User: What chemical problem does this site pose for a binder?

Model: The target, a GTP-binding protein from Pseudomonadota, presents a mostly helical surface where leucines and aromatic rings lie among acidic and basic side chains. A binder has to cover the greasy parts without stranding the charges beside them. Every structure here, and every gain, loss or lack of change, is a computed estimate rather than a measurement.

User: Here are the sequences.

Target: MYIQPHDVEHEFPEYRQTLAEMRSQDSHLAKLVAEYEQLNAEIVDIEENDKPFQDFEFEEMKKRRLLLKDEIYLILRGAEH

Starting minibinder: SRLRRLVERARELIRELLPLVGSPPAYAAAARDYWRERARRDGPERTLEEGYAILERFPPSSDREELAYRLYAFRGFVEVVLQ

In silico complex, binder last:
């Protein structure tokens, strides 16, 4: 099975069940995860196909992906406290 | 105080991680605003605990560019925003 770099389910293996449940039950988390997945797919496509891209814009995409990932982590962590 | 202990714990982690990264990425300064807003909303103690947890959860071996971003943003929050 090919696993995309930064795939959300493999970024948070300890929260796999919680993530699946909250994606179906919490509209805020579901929205953040969908945004993360869309953005990550774009970043991975650029990297794997060596597509030319403006450095500033590409760095902004990676920054946004990181902030989404950390926010998702904090929501998942808070749900288990 | 509890806040002082959390600040010192954060400083120790930052000191440990700083040698593992290069120069601060240009975009890390904007992320201090993220931590500042969280501290205004949730208080500085919870925010320090959350930032610490992120740095521990995503270790240096996972992605060095992401580590540099997180580290310099959190350091800026701890050393500049919280004073």

Taking the best design so far as the parent sequence each time, what do E50→F, A53→M and D63→L do?

Model: Predicted affinity falls. In binder helix 3, F50 keeps the contact with target L74 and adds A79, while M53 lies against target R77 as alanine does. In a loop, L63 presses more closely on target H6. The extra hydrophobic contact brings no benefit, though no single mutation can be blamed.

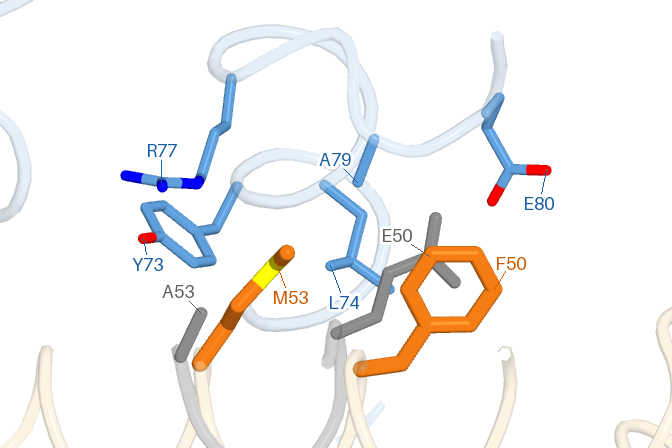
A53→M and E50→F near target L74, R77 and A79, with old side chains gray, new ones orange and target residues blue. Only one of the repeated predictions is pictured each time, with dashes for its possible hydrogen bonds; the text goes by what most predictions agree on, which may be fewer bonds.

User: What about R57→E, in helix 3?

Model: It is predicted to be severely deleterious, and the complex cannot be modelled reliably. The parent's arginine hydrogen-bonds to the backbone of target E11, forms a salt bridge with E14 and rests against Y73. Glutamate cannot donate that hydrogen bond and would probably repel E14.

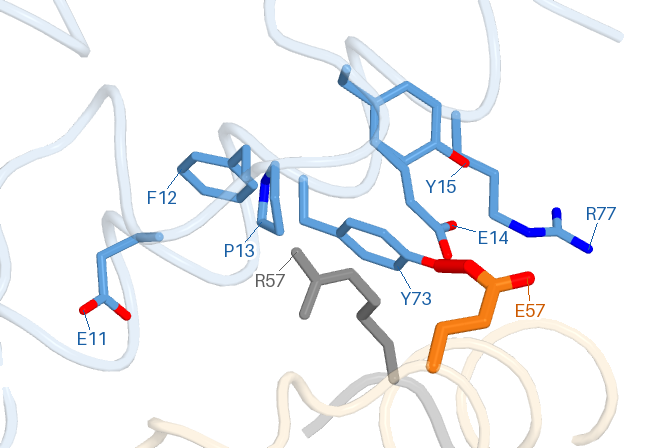
R57→E beside target E11, E14 and Y73.

User: And Y34→W with E66→Y?

Model: The modelled interaction gets weaker. In binder helix 2, W34 trades tyrosine's hydrogen bond to target E71 for packing against L67 and D70. In helix 4, Y66 touches target K62 and L66 but gives up the salt bridge to K69. Either lost polar contact could matter.

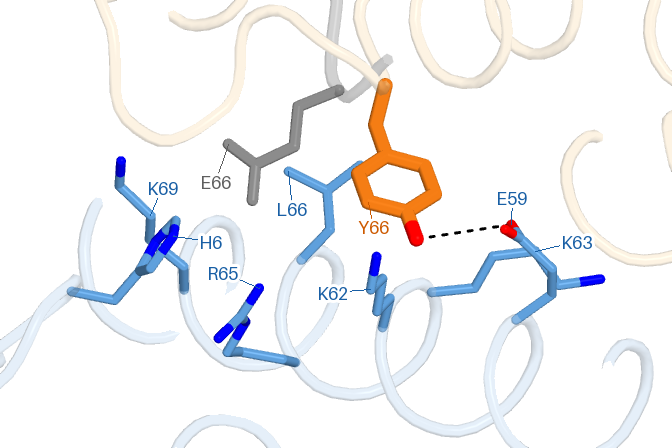
E66→Y near target K62, L66 and K69.

User: How does E66→S fare alone?

Model: It is predicted to be damaging. Serine still touches target L66, but it is short and uncharged, so the salt bridge to target K69 disappears. That suggests the pairing helps in this parent sequence.

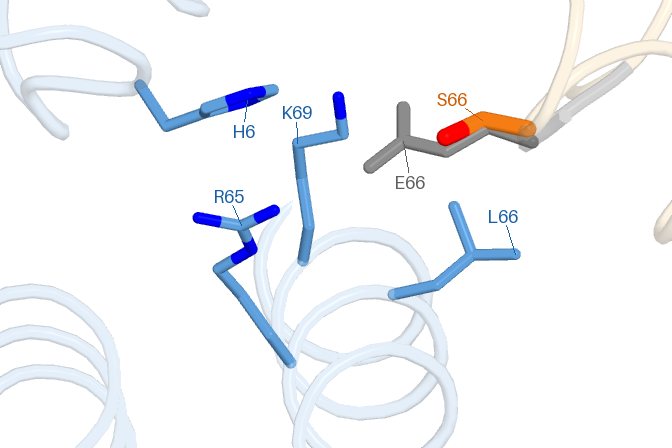
E66→S beside target L66 and K69.

User: What happens with I54→L, in helix 3?

Model: Predicted affinity drops. Both isomers sit against target D70, Y73 and L74, so the contacts alone do not explain it. Isoleucine branches nearer the backbone and may fit this patch more closely.

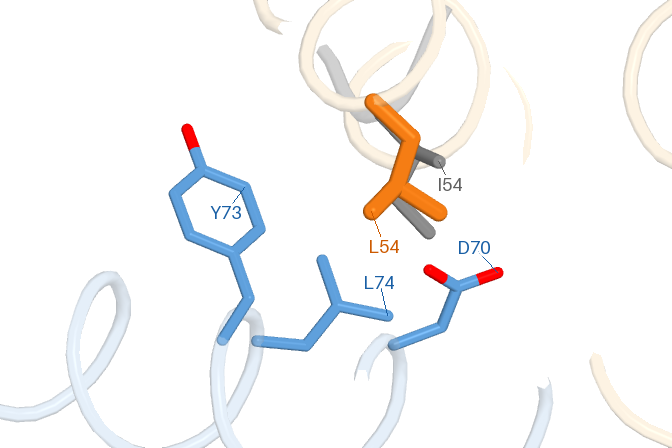
I54→L against target D70, Y73 and L74.

User: And R70→Q, in helix 4?

Model: The modelled interaction gets much weaker, with no trustworthy placement of the binder. The parent's R70 lies against target L66 and forms a salt bridge with target D70, despite the like charge of target K69 nearby. Glutamine is shorter and neutral, so lost reach and charge are both plausible causes.

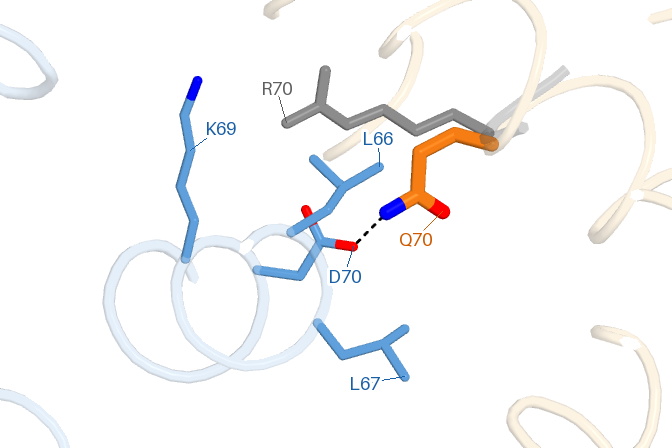
R70→Q near target L66, K69 and D70.

User: What about E50→L, E65→Y and Y69→F together?

Model: The combination is predicted to be highly damaging, and the binding arrangement becomes uncertain. In the parent, E50 touches target L74. From helix 4, E65 pairs with target K62, and Y69 lies over target K63 and L66. The candidate removes two charges and a hydroxyl, whose effects cannot be separated.

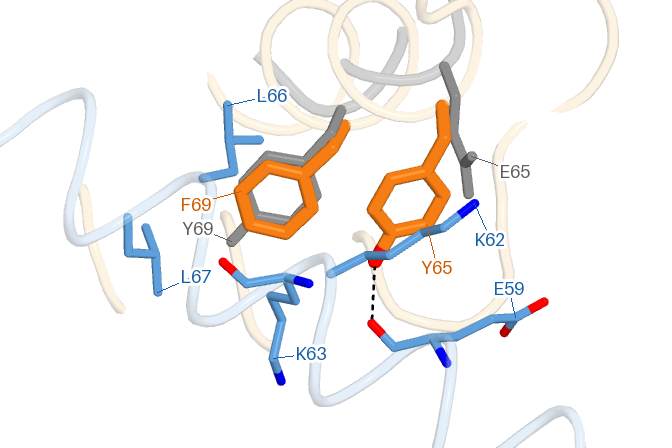
Y69→F and E65→Y near target K62, K63 and L66.

User: What does Y69→L do?

Model: It is predicted to be neutral. Leucine covers target K63 and L66 just as tyrosine does, which suggests that nonpolar bulk suffices without a ring or hydroxyl. With no gain, the parent keeps Y69.

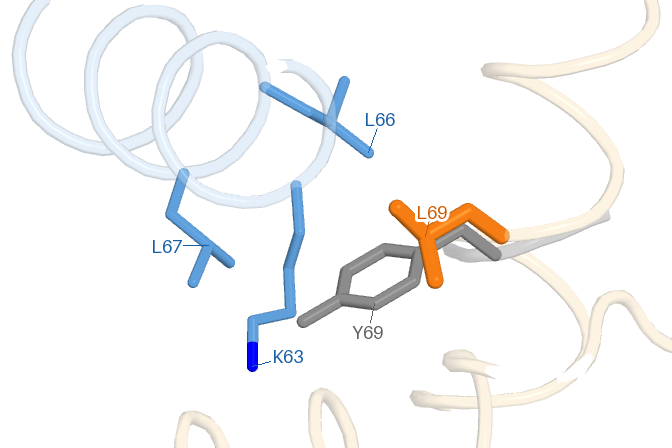
Y69→L against target K63 and L66.

User: And I54→M?

Model: Predicted affinity falls sharply, and no dependable model of the complex emerges. Methionine is hydrophobic but unbranched and flexible, so it may fail to reproduce isoleucine's compact fit against target D70, Y73 and L74.

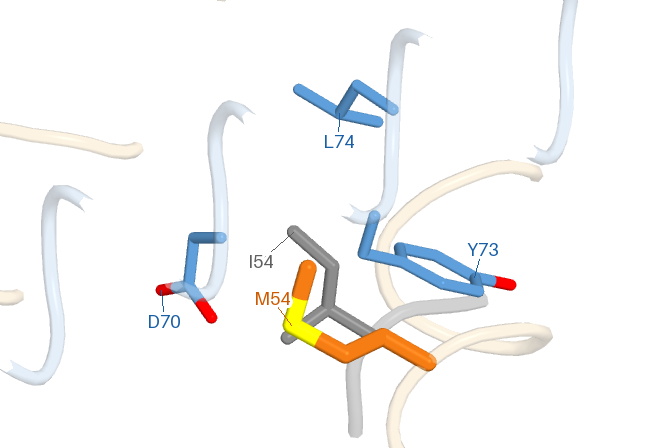
I54→M near target D70, Y73 and L74.

User: How about I54→D?

Model: This is predicted to be strongly deleterious, again leaving the binder's position in doubt. Aspartate would remove nonpolar cover from target Y73 and L74 and put a negative charge beside target D70.

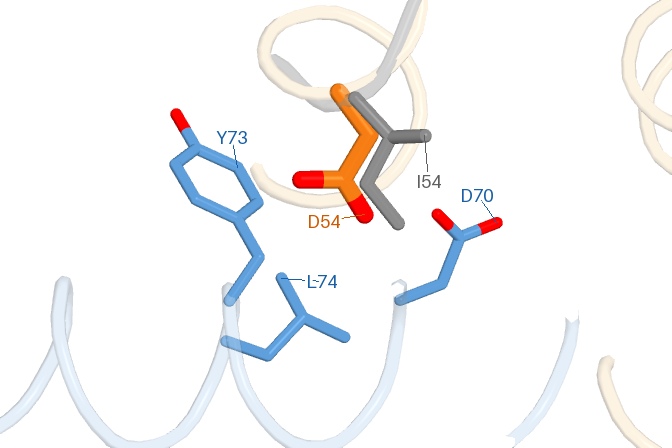
I54→D, laid onto the earlier design's pose, near target D70, Y73 and L74.

User: What does E50→R do?

Model: The modelled interaction weakens. Both side chains touch target L74, so the contacts offer no clear reason. A positive charge may be unwelcome this near target R77.

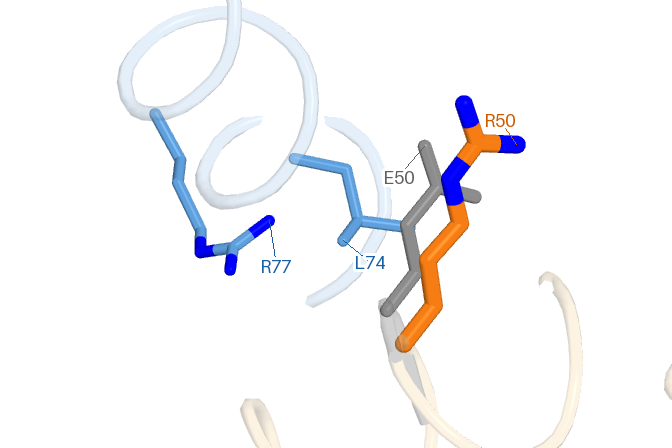
E50→R near target L74 and R77.

User: And P24→S with R57→T?

Model: Predicted affinity falls a long way, and the model cannot settle on a reliable complex. Binder P24, in a loop, has no lasting target contact. Threonine is too short to replace arginine's links to target E11, E14 and Y73, making R57→T the likelier cause, although the loop mutation may contribute.

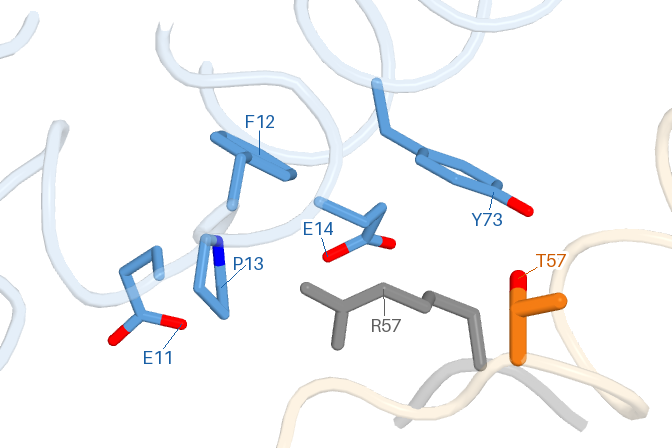
R57→T, laid onto the earlier design's pose, near target E11, E14 and Y73.

User: What about Y27→P, Y34→W and E50→S?

Model: Predicted affinity rises, and this candidate becomes the parent sequence. W34 packs against target L67, D70 and E71 and, unlike in the earlier tryptophan candidate, keeps the hydrogen bond to E71. An indole can supply both a broad face and a donor. In the loop, P27 only grazes target E60 and K63, giving up tyrosine's packing on K63, while the backbone of binder A26 gains a hydrogen bond to that lysine. S50 still touches target L74. The credit belongs to the set.

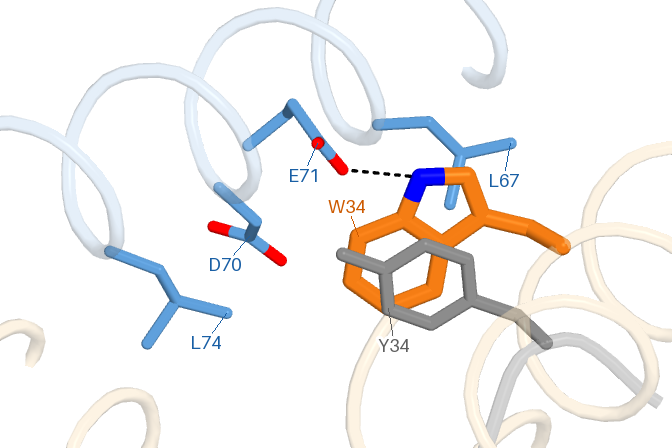
Y34→W beside target L67, D70, E71 and L74.

User: From there, what do A26→D, A28→Y and A31→M do?

Model: They are predicted to be deleterious together. Where the alanines make only glancing contact, loop residue Y28 leans on target K63, and M31 in helix 2 covers K63 and L67. But D26 loses the backbone hydrogen bond to K63, W34 leaves target D70, and binder F58 leaves target F12 and K69. Other binder residues pick up contacts with target E11, F12 and K69, so the added bulk may shift the whole interface.

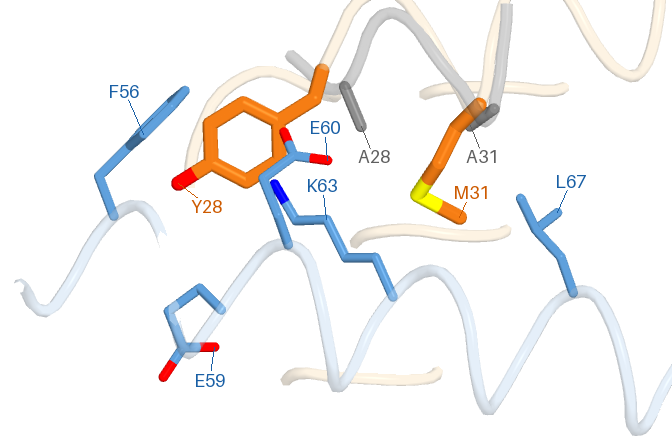
A28→Y and A31→M near target K63 and L67.

User: And W34→Y, R38→E and I54→R?

Model: The modelled interaction becomes far weaker, with no credible binding geometry. In the parent, W34 and R38, both in helix 2, engage target E71, so E38 would replace a salt bridge with likely repulsion. R54 also puts a long, charged chain where isoleucine meets target Y73 and L74. Several causes are possible.

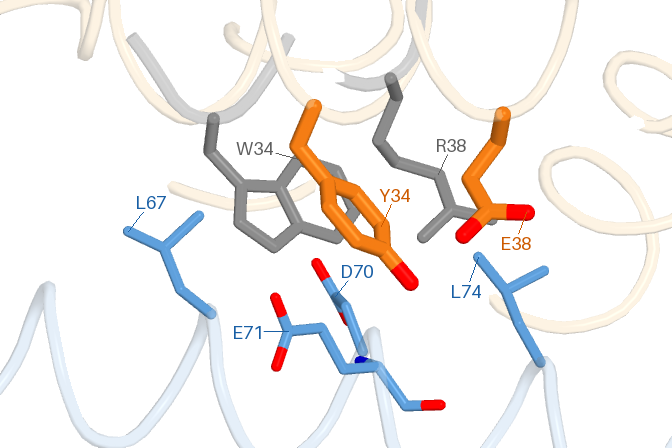
W34→Y and R38→E near target L67, D70 and E71.

User: How do L18→E and E66→Y fare?

Model: Predicted affinity declines. Position 18, in binder helix 1, stays clear of the target. Y66 exchanges target L66 and K69 for K62 and K63. Binder A26 loses its hydrogen bond and F58 its hold on target F12 and K69. New contacts, from binder R57 to target F12 and binder D63 to target R65, apparently do not compensate.

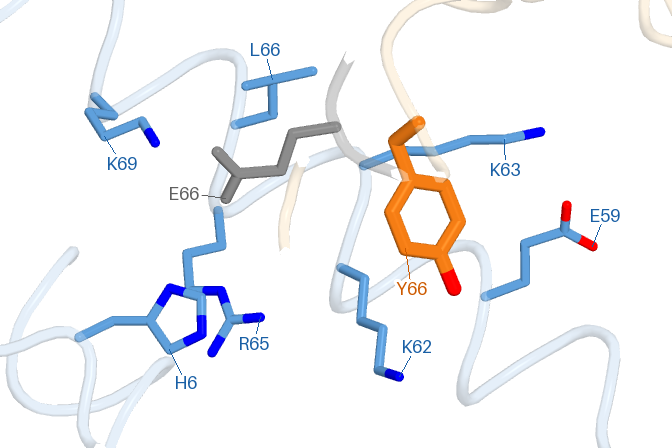
E66→Y near target K62, K63, L66 and K69.

User: And P27→Y with E66→Y?

Model: The pair is predicted to be very damaging. Y27 returns to target K63, and Y66 touches target K62, K63 and L66. Binder D63 takes over the salt bridge to target K69, but A26 loses its hydrogen bond. The two rings may crowd K63, though the contacts do not clearly explain so large a loss.

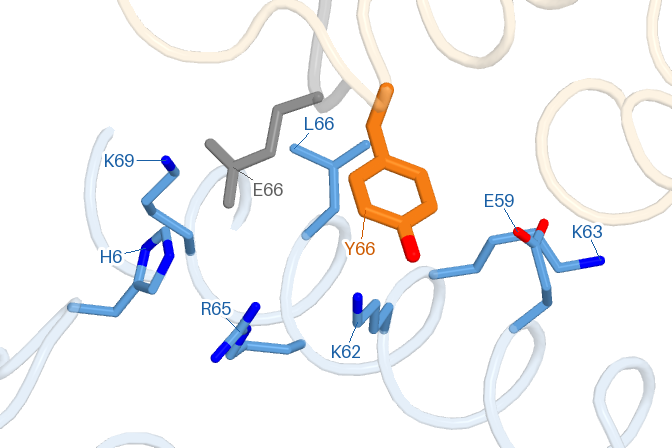
E66→Y beside target K62, K63 and L66.

User: What about A31→R and S50→D?

Model: They are predicted to be advantageous, and both enter the parent sequence. Where alanine just brushes target L67, R31 lies along L66 and L67, hydrogen-bonds to the L66 backbone and forms a salt bridge with D70. Arginine suits this mixed patch, having a nonpolar stem and a charged tip. D50 stays on target L74, which W34 now also reaches, while A26 loses its hydrogen bond. R31 is the more obvious contributor, but it is not tested alone.

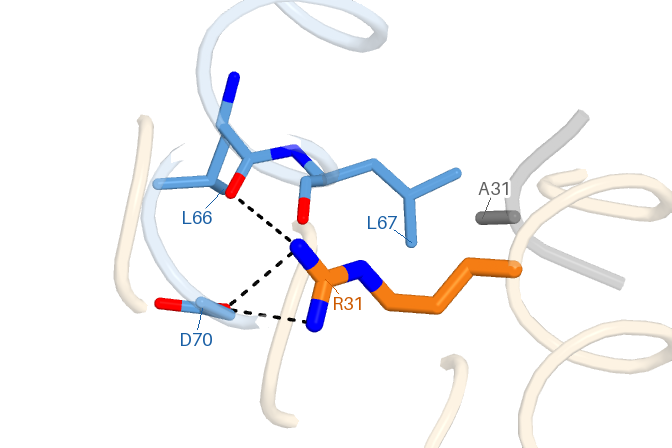
A31→R beside target L66, L67 and D70.

User: And P59→A, in helix 3?

Model: The modelled interaction gets stronger, and the mutation is kept. Neither residue contacts the target steadily, and binder E66 even loses its salt bridge to target K69, so the contacts do not account for the gain. Alanine may suit the helix better than proline does.

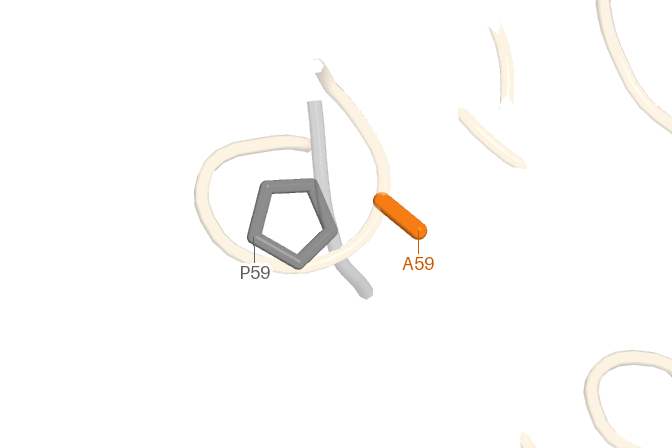
P59→A, with no target residue close enough to be drawn.

User: Which design comes out best overall?

Model: The one carrying Y27→P, A31→R, Y34→W, E50→D and P59→A. Its predicted affinity is far above that of the start, and its interface is modelled with confidence.

Final sequence: SRLRRLVERARELIRELLPLVGSPPAPAAARRDWWRERARRDGPERTLEDGYAILERFAPSSDREELAYRLYAFRGFVEVVLQ

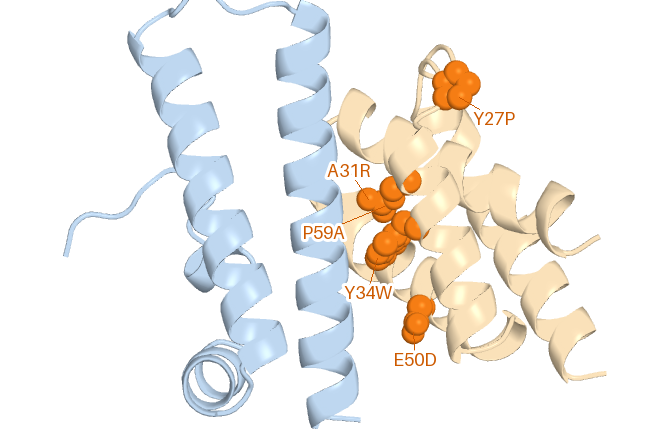
The whole final complex, with the target pale blue, the binder pale orange and side chains that differ from the start as orange spheres.

User: So what does this target want from a binder?

Model: The predictions favor isoleucine at binder position 54, against target Y73 and L74, where even close hydrophobic substitutes fare worse. They favor arginine at 57 for target E11 and E14, and at 70 for target D70. The best design adds R31 on that same aspartate and W34 across target L67, E71 and L74, though both arrive with other mutations. Binder F58 covers target F12, K69 and Y73.

Binder position 69 accepts tyrosine or leucine. Position 50 does well with serine or aspartate in the combinations tried, and alanine is preferred to proline at 59. Glutamate remains the best option tried at 66, although its salt bridge appears dispensable in the final design.

The predictions argue against acids facing target E14, D70 or E71, arginine at binder position 50, and crowding target K63 with large side chains. Extra contact alone is a poor guide to predicted affinity here, where shape and matching charge seem to matter more.